Scientist: A lone arginine sits in a loop of this site, the only positive side chain among acidic, polar and small nonpolar ones. The target is an N-acetyltransferase domain-containing protein, and the design is a 79-residue minibinder.

The target sequence: MQSSITIRRLDAADSHLPHVADWTFESWGHLSPDMSRQQWSEETAANCGAGGVPSVFVAERDGVPVGTASLVVDDMSIRRDLSPWLASVYVPTEQRGQGIASALVQRVEQEASDNGITTFHLYTPDQQSLYRRLGWQAVEDVDYRGERVTIMRRQLG

The starting binder: DDDDDDDDDEKMKMIMRFLKMLANNLKNFLKHIKKLFKEFLESGGDGEEDEEEFLKKVMAAIKSLARNQAQILKVILRQ

Modelled complex:
């Protein structure tokens, strides 16, 4: 029998913070080659706000982390005008295909809506169809840090 | 036309969005602290261990707020 997934806010002092920071460092740390693993963990802790922007969320099954997503101030340095951002959406390979990423994205959307944010953005090189299915709209294709990426927008009513 | 005024208006809109984020973070912090106090008082506050756990949570919240406000201020001041 498979237990349910819960999604909660991550605190800067949370015991799961190092685990979440390791996931995102392994996934995207190469894009910031001057940043150490410890500096990356410190930036993750800095994003663990008490509500609104920034915030980090973690998905758990039986107290074990199975995914993360963030709402952050700054993610694309050439388009800071599009702040805030959905960023750092990660689900371990063995946990994929269970709707965890979708639930995490929806939790971030609820946080944005609860805090008066009606429009926010993400960029992605390769997950356009996932976000389109979740109601995100492609806005622009741009070259950023050596990659062709799509900026996508979510409008909340 | 007044194109120069439009550029200043867009910069001010961006700054105002970030200032609203600073204000919203303070509001959410106070809400969180109020919740922590309610939980502490409802538990009876009946031991040094309860006091230490409460203080740890409050200190973590203060530290998180300071980091978050600094991050937003850096974005406002950078460029």
């Amino acid at each position: 029998m498979q237990s349910s997934i819960t999604i909660r806010r991550l605190d800067a002092a949370d015991s799961h913070l190092p685990h979440v920071a390791d996931w995102t460092f392994e996934s995207w740390g190469h894009l910031s080659p001057d940043m150490s693993r410890q500096q990356w963990s410190e930036e993750t802790a800095a994003n663990c706000g008490a509500g609104g922007v920034p915030s980090v969320f973690v998905a758990e099954r039986d107290g074990v982390p199975v995914g993360t997503a963030s709402l952050v101030v700054d993610d694309m340095s050439i388009r800071r005008d599009l702040s805030p951002w959905l960023a750092s959406v990660y689900v371990p390979t063995e946990q994929r295909g269970q709707g965890i990423a979708s639930a995490l994205v929806q939790r971030v959307e609820q946080e944005a809506s609860d805090n008066g944010i009606t429009t926010f953005h993400l960029y992605t090189p390769d997950q356009q169809s996932l976000y389109r299915r979740l109601g995100w709209q492609a806005v622009e294709d741009v070259d950023y840090r050596g990659e062709r990426v799509t900026i996508m927008r979510r409008q909340l009513g | 036309d007044d194109d120069d005024d439009d550029d200043d208006d867009e910069k001010m809109k961006m700054i105002m969005r970030f200032l609203k984020m600073l204000a919203n973070n303070l509001k959410n912090f106070l809400k969180h602290i109020k919740k922590l106090f309610k939980e502490f008082l409802e538990s009876g506050g009946d031991g040094e261990e309860d006091e230490e756990e409460f203080l740890k949570k409050v200190m973590a919240a203060i530290k998180s707020l300071a980091r978050n406000q600094a991050q937003i201020l850096k974005v406002i001041l950078r460029q």

Colleague: The binder meets the site with two helices. Every structure and binding change we discuss is a computed prediction, not a measurement.

Scientist: What does Lys56→Arg + Leu65→His do to the binder?

Colleague: Both positions lie in helix 2, without lasting target contact. The modelled interface improves, making this variant the current lead. Neither new residue engages the target steadily, although binder Asn24 now rests against target Asn115. The contacts offer no clear explanation.

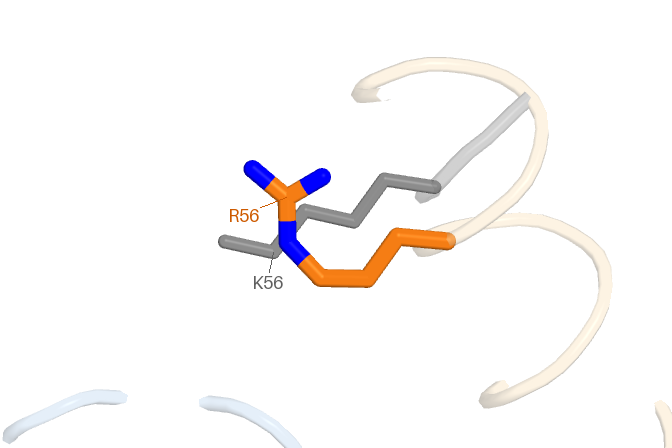
Lys56→Arg, with the old side chain gray and the new one orange; target residues, blue in other close-ups, are too distant to appear. Each close-up shows one of several predicted models, with close polar atoms joined by dashes; a bond that most other predictions lack is treated as absent in the text.

Scientist: And Phe18→Tyr, in helix 1?

Colleague: Phe18 lies against target Val73 and Ser83. The variant is predicted to bind much more weakly. Tyrosine keeps those contacts and adds a hydrogen bond to the backbone of target Arg80, so the loss is hard to explain. Perhaps partly burying the hydroxyl costs more than the bond repays.

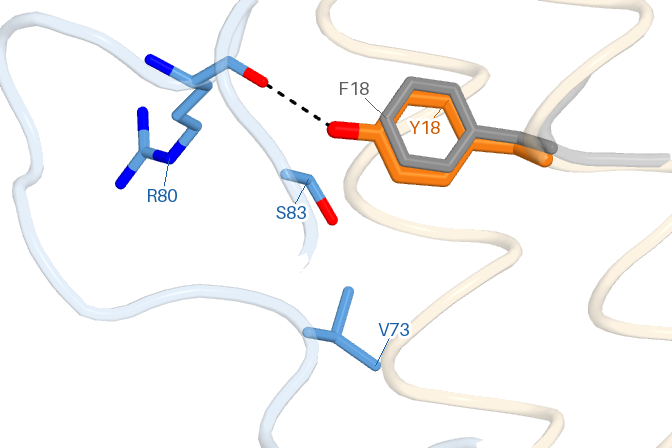
Phe18→Tyr beside target Val73, Arg80 and Ser83.

Scientist: What about Phe18→Asp + Asn28→Arg?

Colleague: Phe18 covers that same patch, while Asn28, further along helix 1, hydrogen-bonds to target Asn115 and the Gly51 backbone. The modelled interface deteriorates sharply, and the binder has no reliable placement. Putting a charge beside a valine may contribute, but either edit could be responsible.

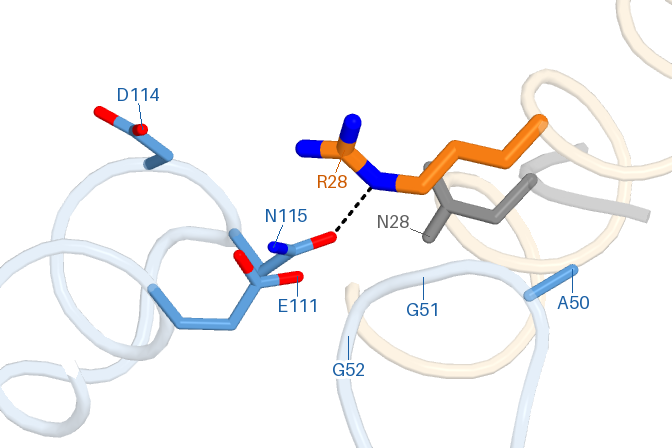
Asn28→Arg near target Ala50, Gly51 and Asn115.

Scientist: How does Arg17→Ser + Met21→Glu fare?

Colleague: In helix 1, Arg17 bonds to the target backbone at Asp81 and Ser83, and Met21 nestles against target Val53 and Pro84. The pair is expected to hurt badly. No dependable bound arrangement emerges, plausibly because serine lacks reach and glutamate suits a nonpolar patch poorly.

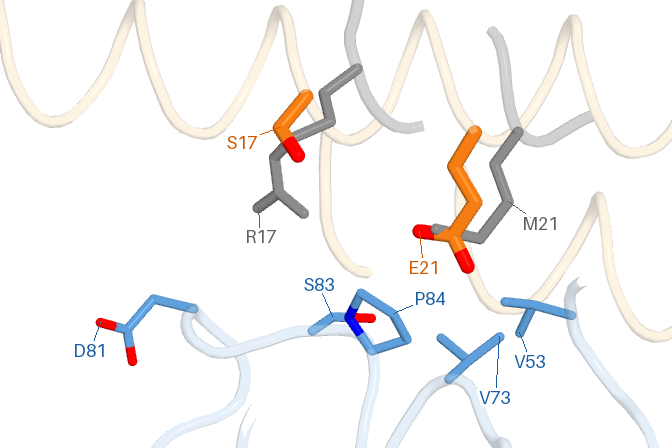
Arg17→Ser + Met21→Glu with target Val53, Asp81, Ser83 and Pro84.

Scientist: And Arg17→Leu alone?

Colleague: That replaces the same backbone-bonding arginine, and it is predicted to destabilize the complex. Leucine only grazes target Ser83, while binder Asn28 gains contact with target Ala50. The lost hydrogen bonds seem to go largely uncompensated.

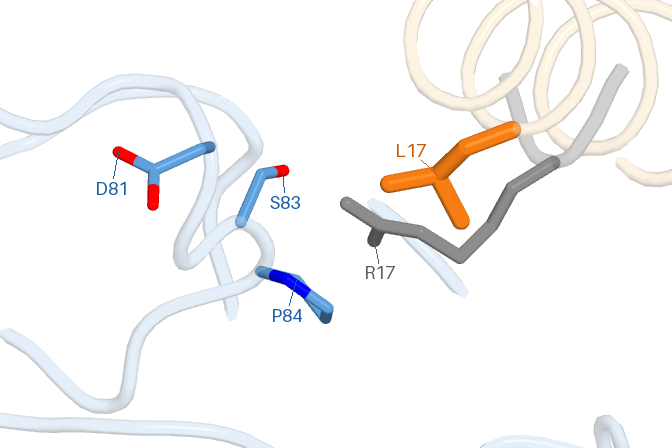
Arg17→Leu next to target Asp81, Ser83 and Pro84.

Scientist: What happens with Met21→Ile + Val75→Ala?

Colleague: Met21 touches target Val53 and Pro84, and Val75, in helix 2, touches target Val73 and Asp74. This variant is predicted to bind more weakly. Isoleucine retains only Val53, and alanine scarcely reaches Val73. The shorter side chains probably leave gaps, though their effects can't be separated.

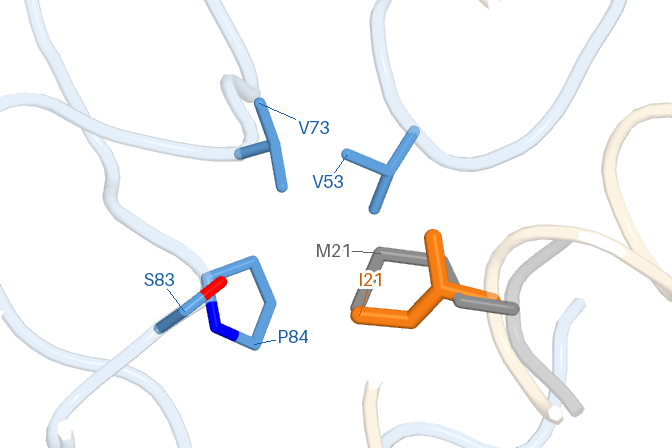
Met21→Ile among target Val53, Val73, Ser83 and Pro84.

Scientist: What does Asn68→Gln do?

Colleague: Asn68, in helix 2, leans on target Pro54 and bonds to the Ala46 backbone. The modelled interface improves greatly, and the edit joins the current lead. Glutamine keeps both contacts, and binder Gln79 gains a hydrogen bond to the backbone of target Arg80. The extra methylene may let the amide reach its partner with the helix better seated.

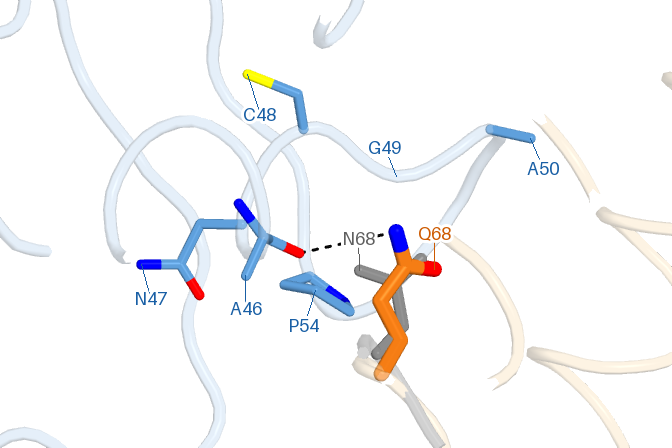
Asn68→Gln with target Ala46, Cys48 and Pro54.

Scientist: And Val75→Tyr?

Colleague: Valine sits against target Val73 and Asp74. The edit is predicted to destabilize the complex severely. Tyrosine also reaches target Arg80, but binder Gln71 replaces Ile72 against Val73, and the Gln79 bond disappears. The rigid ring may push this end of the helix out of position.

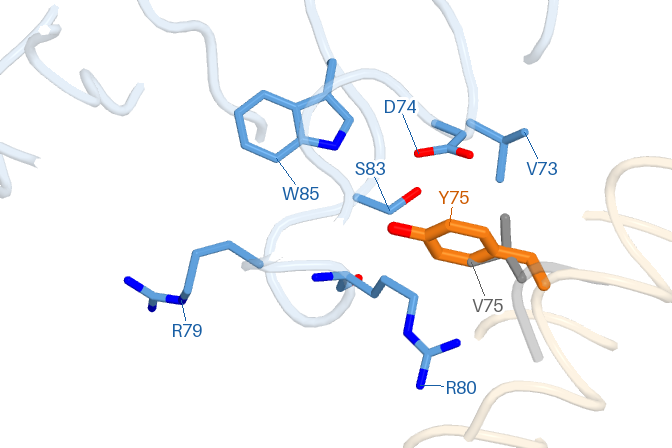
Val75→Tyr near target Val73, Asp74 and Arg80.

Scientist: How about Asn24→Leu + Asn25→Met, in helix 1?

Colleague: Asn24 hydrogen-bonds to target Asn115, and Asn25 to the backbone of target Val53. The variant is predicted to bind far more weakly. Both replacements merely brush the target, and the Gln79 bond goes, although binder Val75 now meets target Arg80. The pair apparently gives up hydrogen bonds for little nonpolar contact.

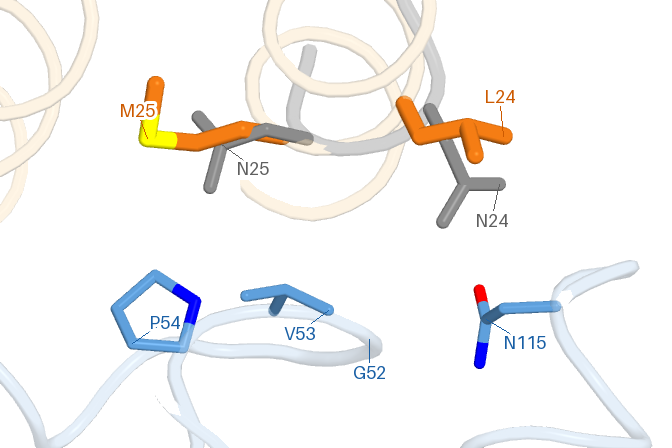
Asn24→Leu + Asn25→Met beside target Val53, Pro54 and Asn115.

Scientist: What comes of Met21→Leu + Asn24→Thr + Gln68→Tyr?

Colleague: On the target, Met21 contacts Val53, Val73 and Pro84, Asn24 bonds to Asn115, and Gln68 engages Ala46 and Pro54. Together the edits are expected to hurt greatly. The binder's position becomes uncertain, perhaps because both helices are disturbed at once, and no single edit can be blamed.

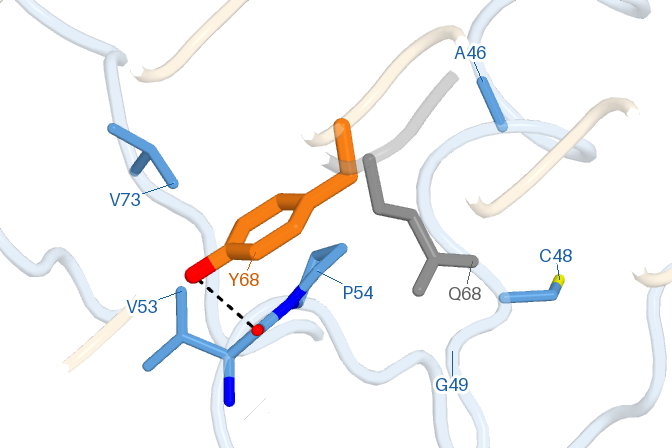
Gln68→Tyr with target Ala46, Cys48, Val53 and Pro54.

Scientist: And His32→Gln?

Colleague: His32, in helix 1, rests on target Ala50. Predicted binding is essentially unchanged, so histidine stays. Glutamine touches the same alanine, now joined by binder Asn28, which suggests this contact doesn't require a ring.

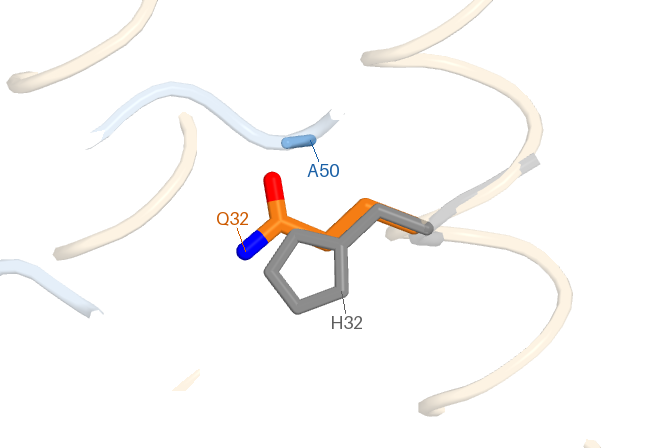
His32→Gln beside target Ala50.

Scientist: What about Phe29→Asp + Ser64→Asn + Arg67→Tyr?

Colleague: Phe29, in helix 1, has no persistent target contact. In helix 2, Ser64 skims target Ala45 and Cys48, while Arg67 lies over target Ala46 and forms a salt bridge with Glu43. The modelled interface deteriorates markedly. Tyrosine keeps Ala46 without the bridge, and the other replacements make only glancing contacts. Losing the charge pair could matter, but so could losing a phenylalanine that may support the binder's fold.

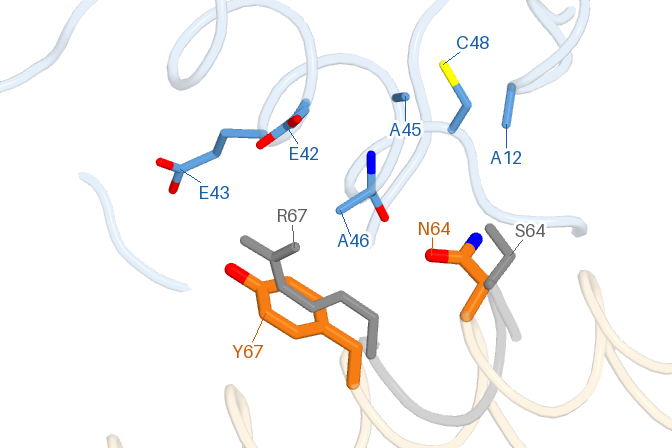
Ser64→Asn + Arg67→Tyr near target Glu43, Ala45, Ala46 and Cys48.

Scientist: How does Arg17→Met + Gln79→Arg compare?

Colleague: Arg17 bonds to the target backbone at Asp81 and Ser83, and the terminal Gln79 does so at Arg80. The modelled interface holds about level, and neither edit is kept. Those bonds vanish, as does the Arg67 salt bridge, but methionine settles against Ser83, and binder Met14 and Phe18 gain contact with Arg80. The added packing may offset the losses.

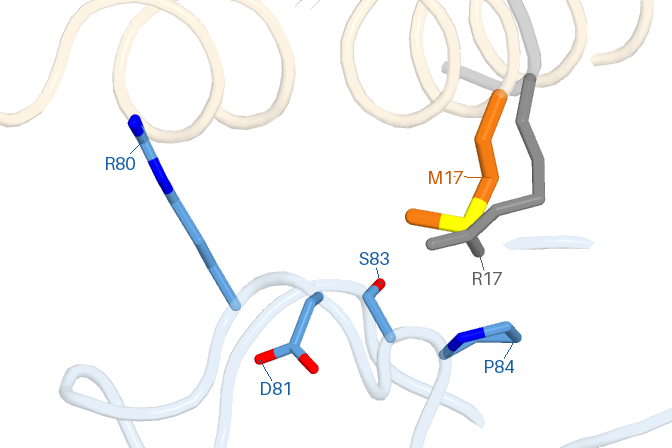
Arg17→Met with target Arg80, Asp81, Ser83 and Pro84.

Scientist: And Asn28→Gln + Phe29→Tyr?

Colleague: Asn28 bonds to target Gly51 and Asn115, while Phe29 has no regular partner there. The pair is expected neither to help nor to hurt, so the current lead stands. Glutamine loses the Gly51 bond, keeps the Asn115 bond and adds contact with target Ala50, which tyrosine also brushes. It looks like an even trade.

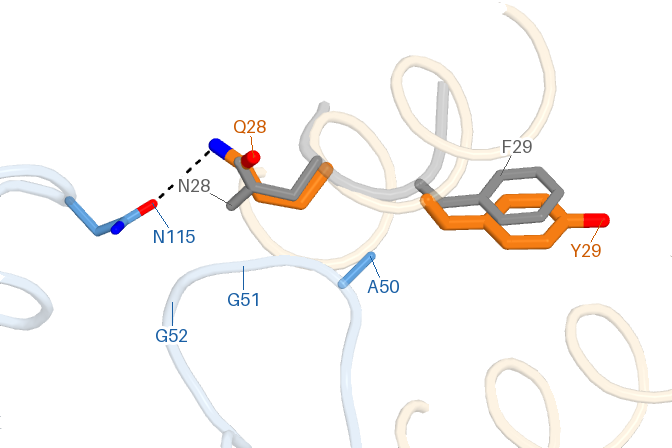
Asn28→Gln + Phe29→Tyr near target Ala50, Gly51 and Asn115.

Scientist: What happens with Asn28→Gly + Ala60→Ile + Val75→Met?

Colleague: Asn28 makes those same bonds, Ala60 in helix 2 has no firm target contact, and Val75 meets target Val73 and Asp74. The variant is predicted to bind more tightly and becomes the current lead. Isoleucine reaches target Ala12 and Ala13, and methionine adds target Arg80 to valine's contacts. Glycine gives up the bonds, and binder Asn25 loses its own, while His32 gains target Asp11 and Ser64 bonds to the backbone of target Ala45. Broader packing may outweigh the losses, but the credit belongs to the set.

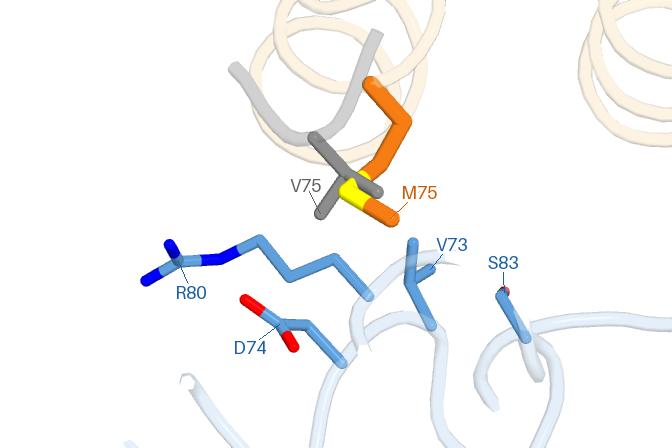
Val75→Met among target Val73, Asp74, Arg80 and Ser83.

Scientist: What does Lys31→Glu do?

Colleague: Lys31, in helix 1, makes no sustained contact with the target. Predicted binding stays much the same, and lysine remains. Glutamate finds no partner either, which probably explains why reversing the charge matters so little.

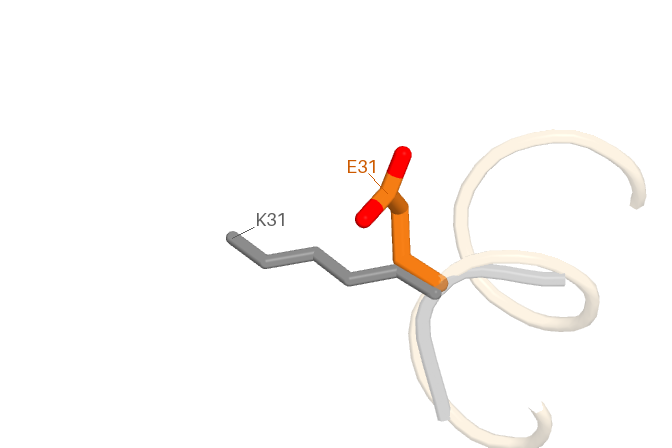
Lys31→Glu, with no target residue near enough to draw.

Scientist: And Ile33→Met?

Colleague: Ile33, on the same helix, also lacks a steady target partner. The predicted stability of the complex is about the same, so the edit is left out. Methionine likewise stays off the interface, and one hydrophobic side chain seems to serve as well as the other.

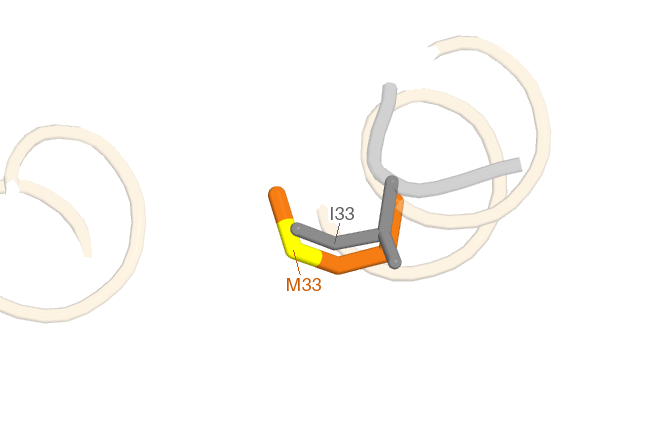
Ile33→Met, with no target residue in drawing range.

Scientist: How about Arg67→Gln + Arg78→Lys, both in helix 2?

Colleague: Arg67 pairs with target Glu43, bonds to the Glu42 backbone and touches Ala46. Arg78 pairs with target Asp74 while lying against the similarly charged Arg80. The modelled interface is roughly as good as before, and the arginines stay. Glutamine retains only Ala46, and lysine remains near Arg80 without a salt bridge. These bridges may be worth little because water competes for the charges.

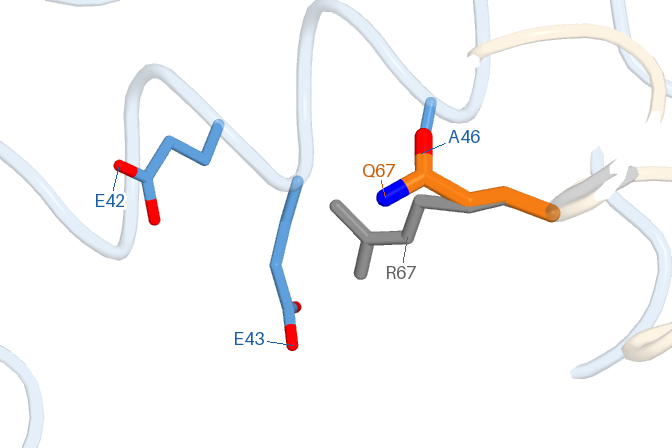
Arg67→Gln beside target Glu42, Glu43 and Ala46.

Scientist: Which design comes out best overall?

Colleague: The one carrying Asn28→Gly + Lys56→Arg + Ala60→Ile + Leu65→His + Asn68→Gln + Val75→Met. It is predicted to bind far more tightly than the starting binder, with a confidently modelled interface.

Its sequence: DDDDDDDDDEKMKMIMRFLKMLANNLKGFLKHIKKLFKEFLESGGDGEEDEEEFLRKVMIAIKSHARQQAQILKMILRQ

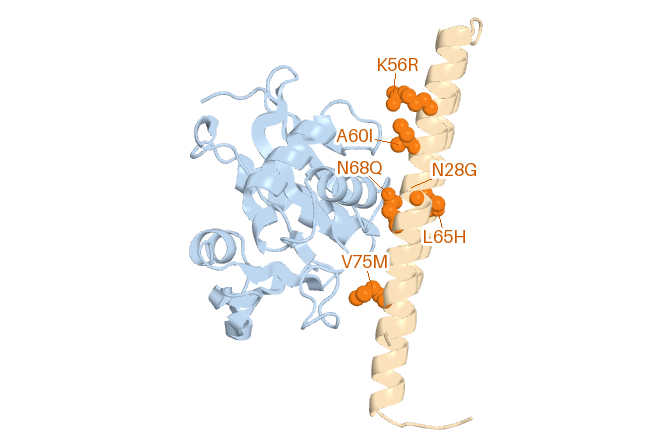
The whole final complex, with the target pale blue, the binder pale orange and side chains that differ from the start as orange spheres.

Scientist: So what does this target want from a binder?

Colleague: The predictions favor nonpolar side chains fitted to its loops: binder Phe18 by target Ser83, and Met21 against target Val53 and Pro84. They also favor Ile60 against target Ala12 and Ala13 and a flexible Met75 over target Val73, though those two are supported only as a set with Gly28.

Exposed target backbone appears to suit hydrogen-bonding side chains with enough reach. Binder Gln68, bonding to target Ala46 and Cys48, is the clearest case, and Arg17 and Asn24 make similar bonds at target Ser83 and Asn115. The salt bridges from binder positions 67 and 78 look dispensable, and positions 31 to 33 tolerate the edits tried.

The predictions disfavor tyrosine at binder position 18 or 75 and leucine at 17. They also disfavor combinations that put acids at 18, 21 or 29, shorten both 21 and 75, or make 24 and 25 nonpolar. An added contact is no guarantee of a predicted gain, so judge each edit by what happens across the whole interface.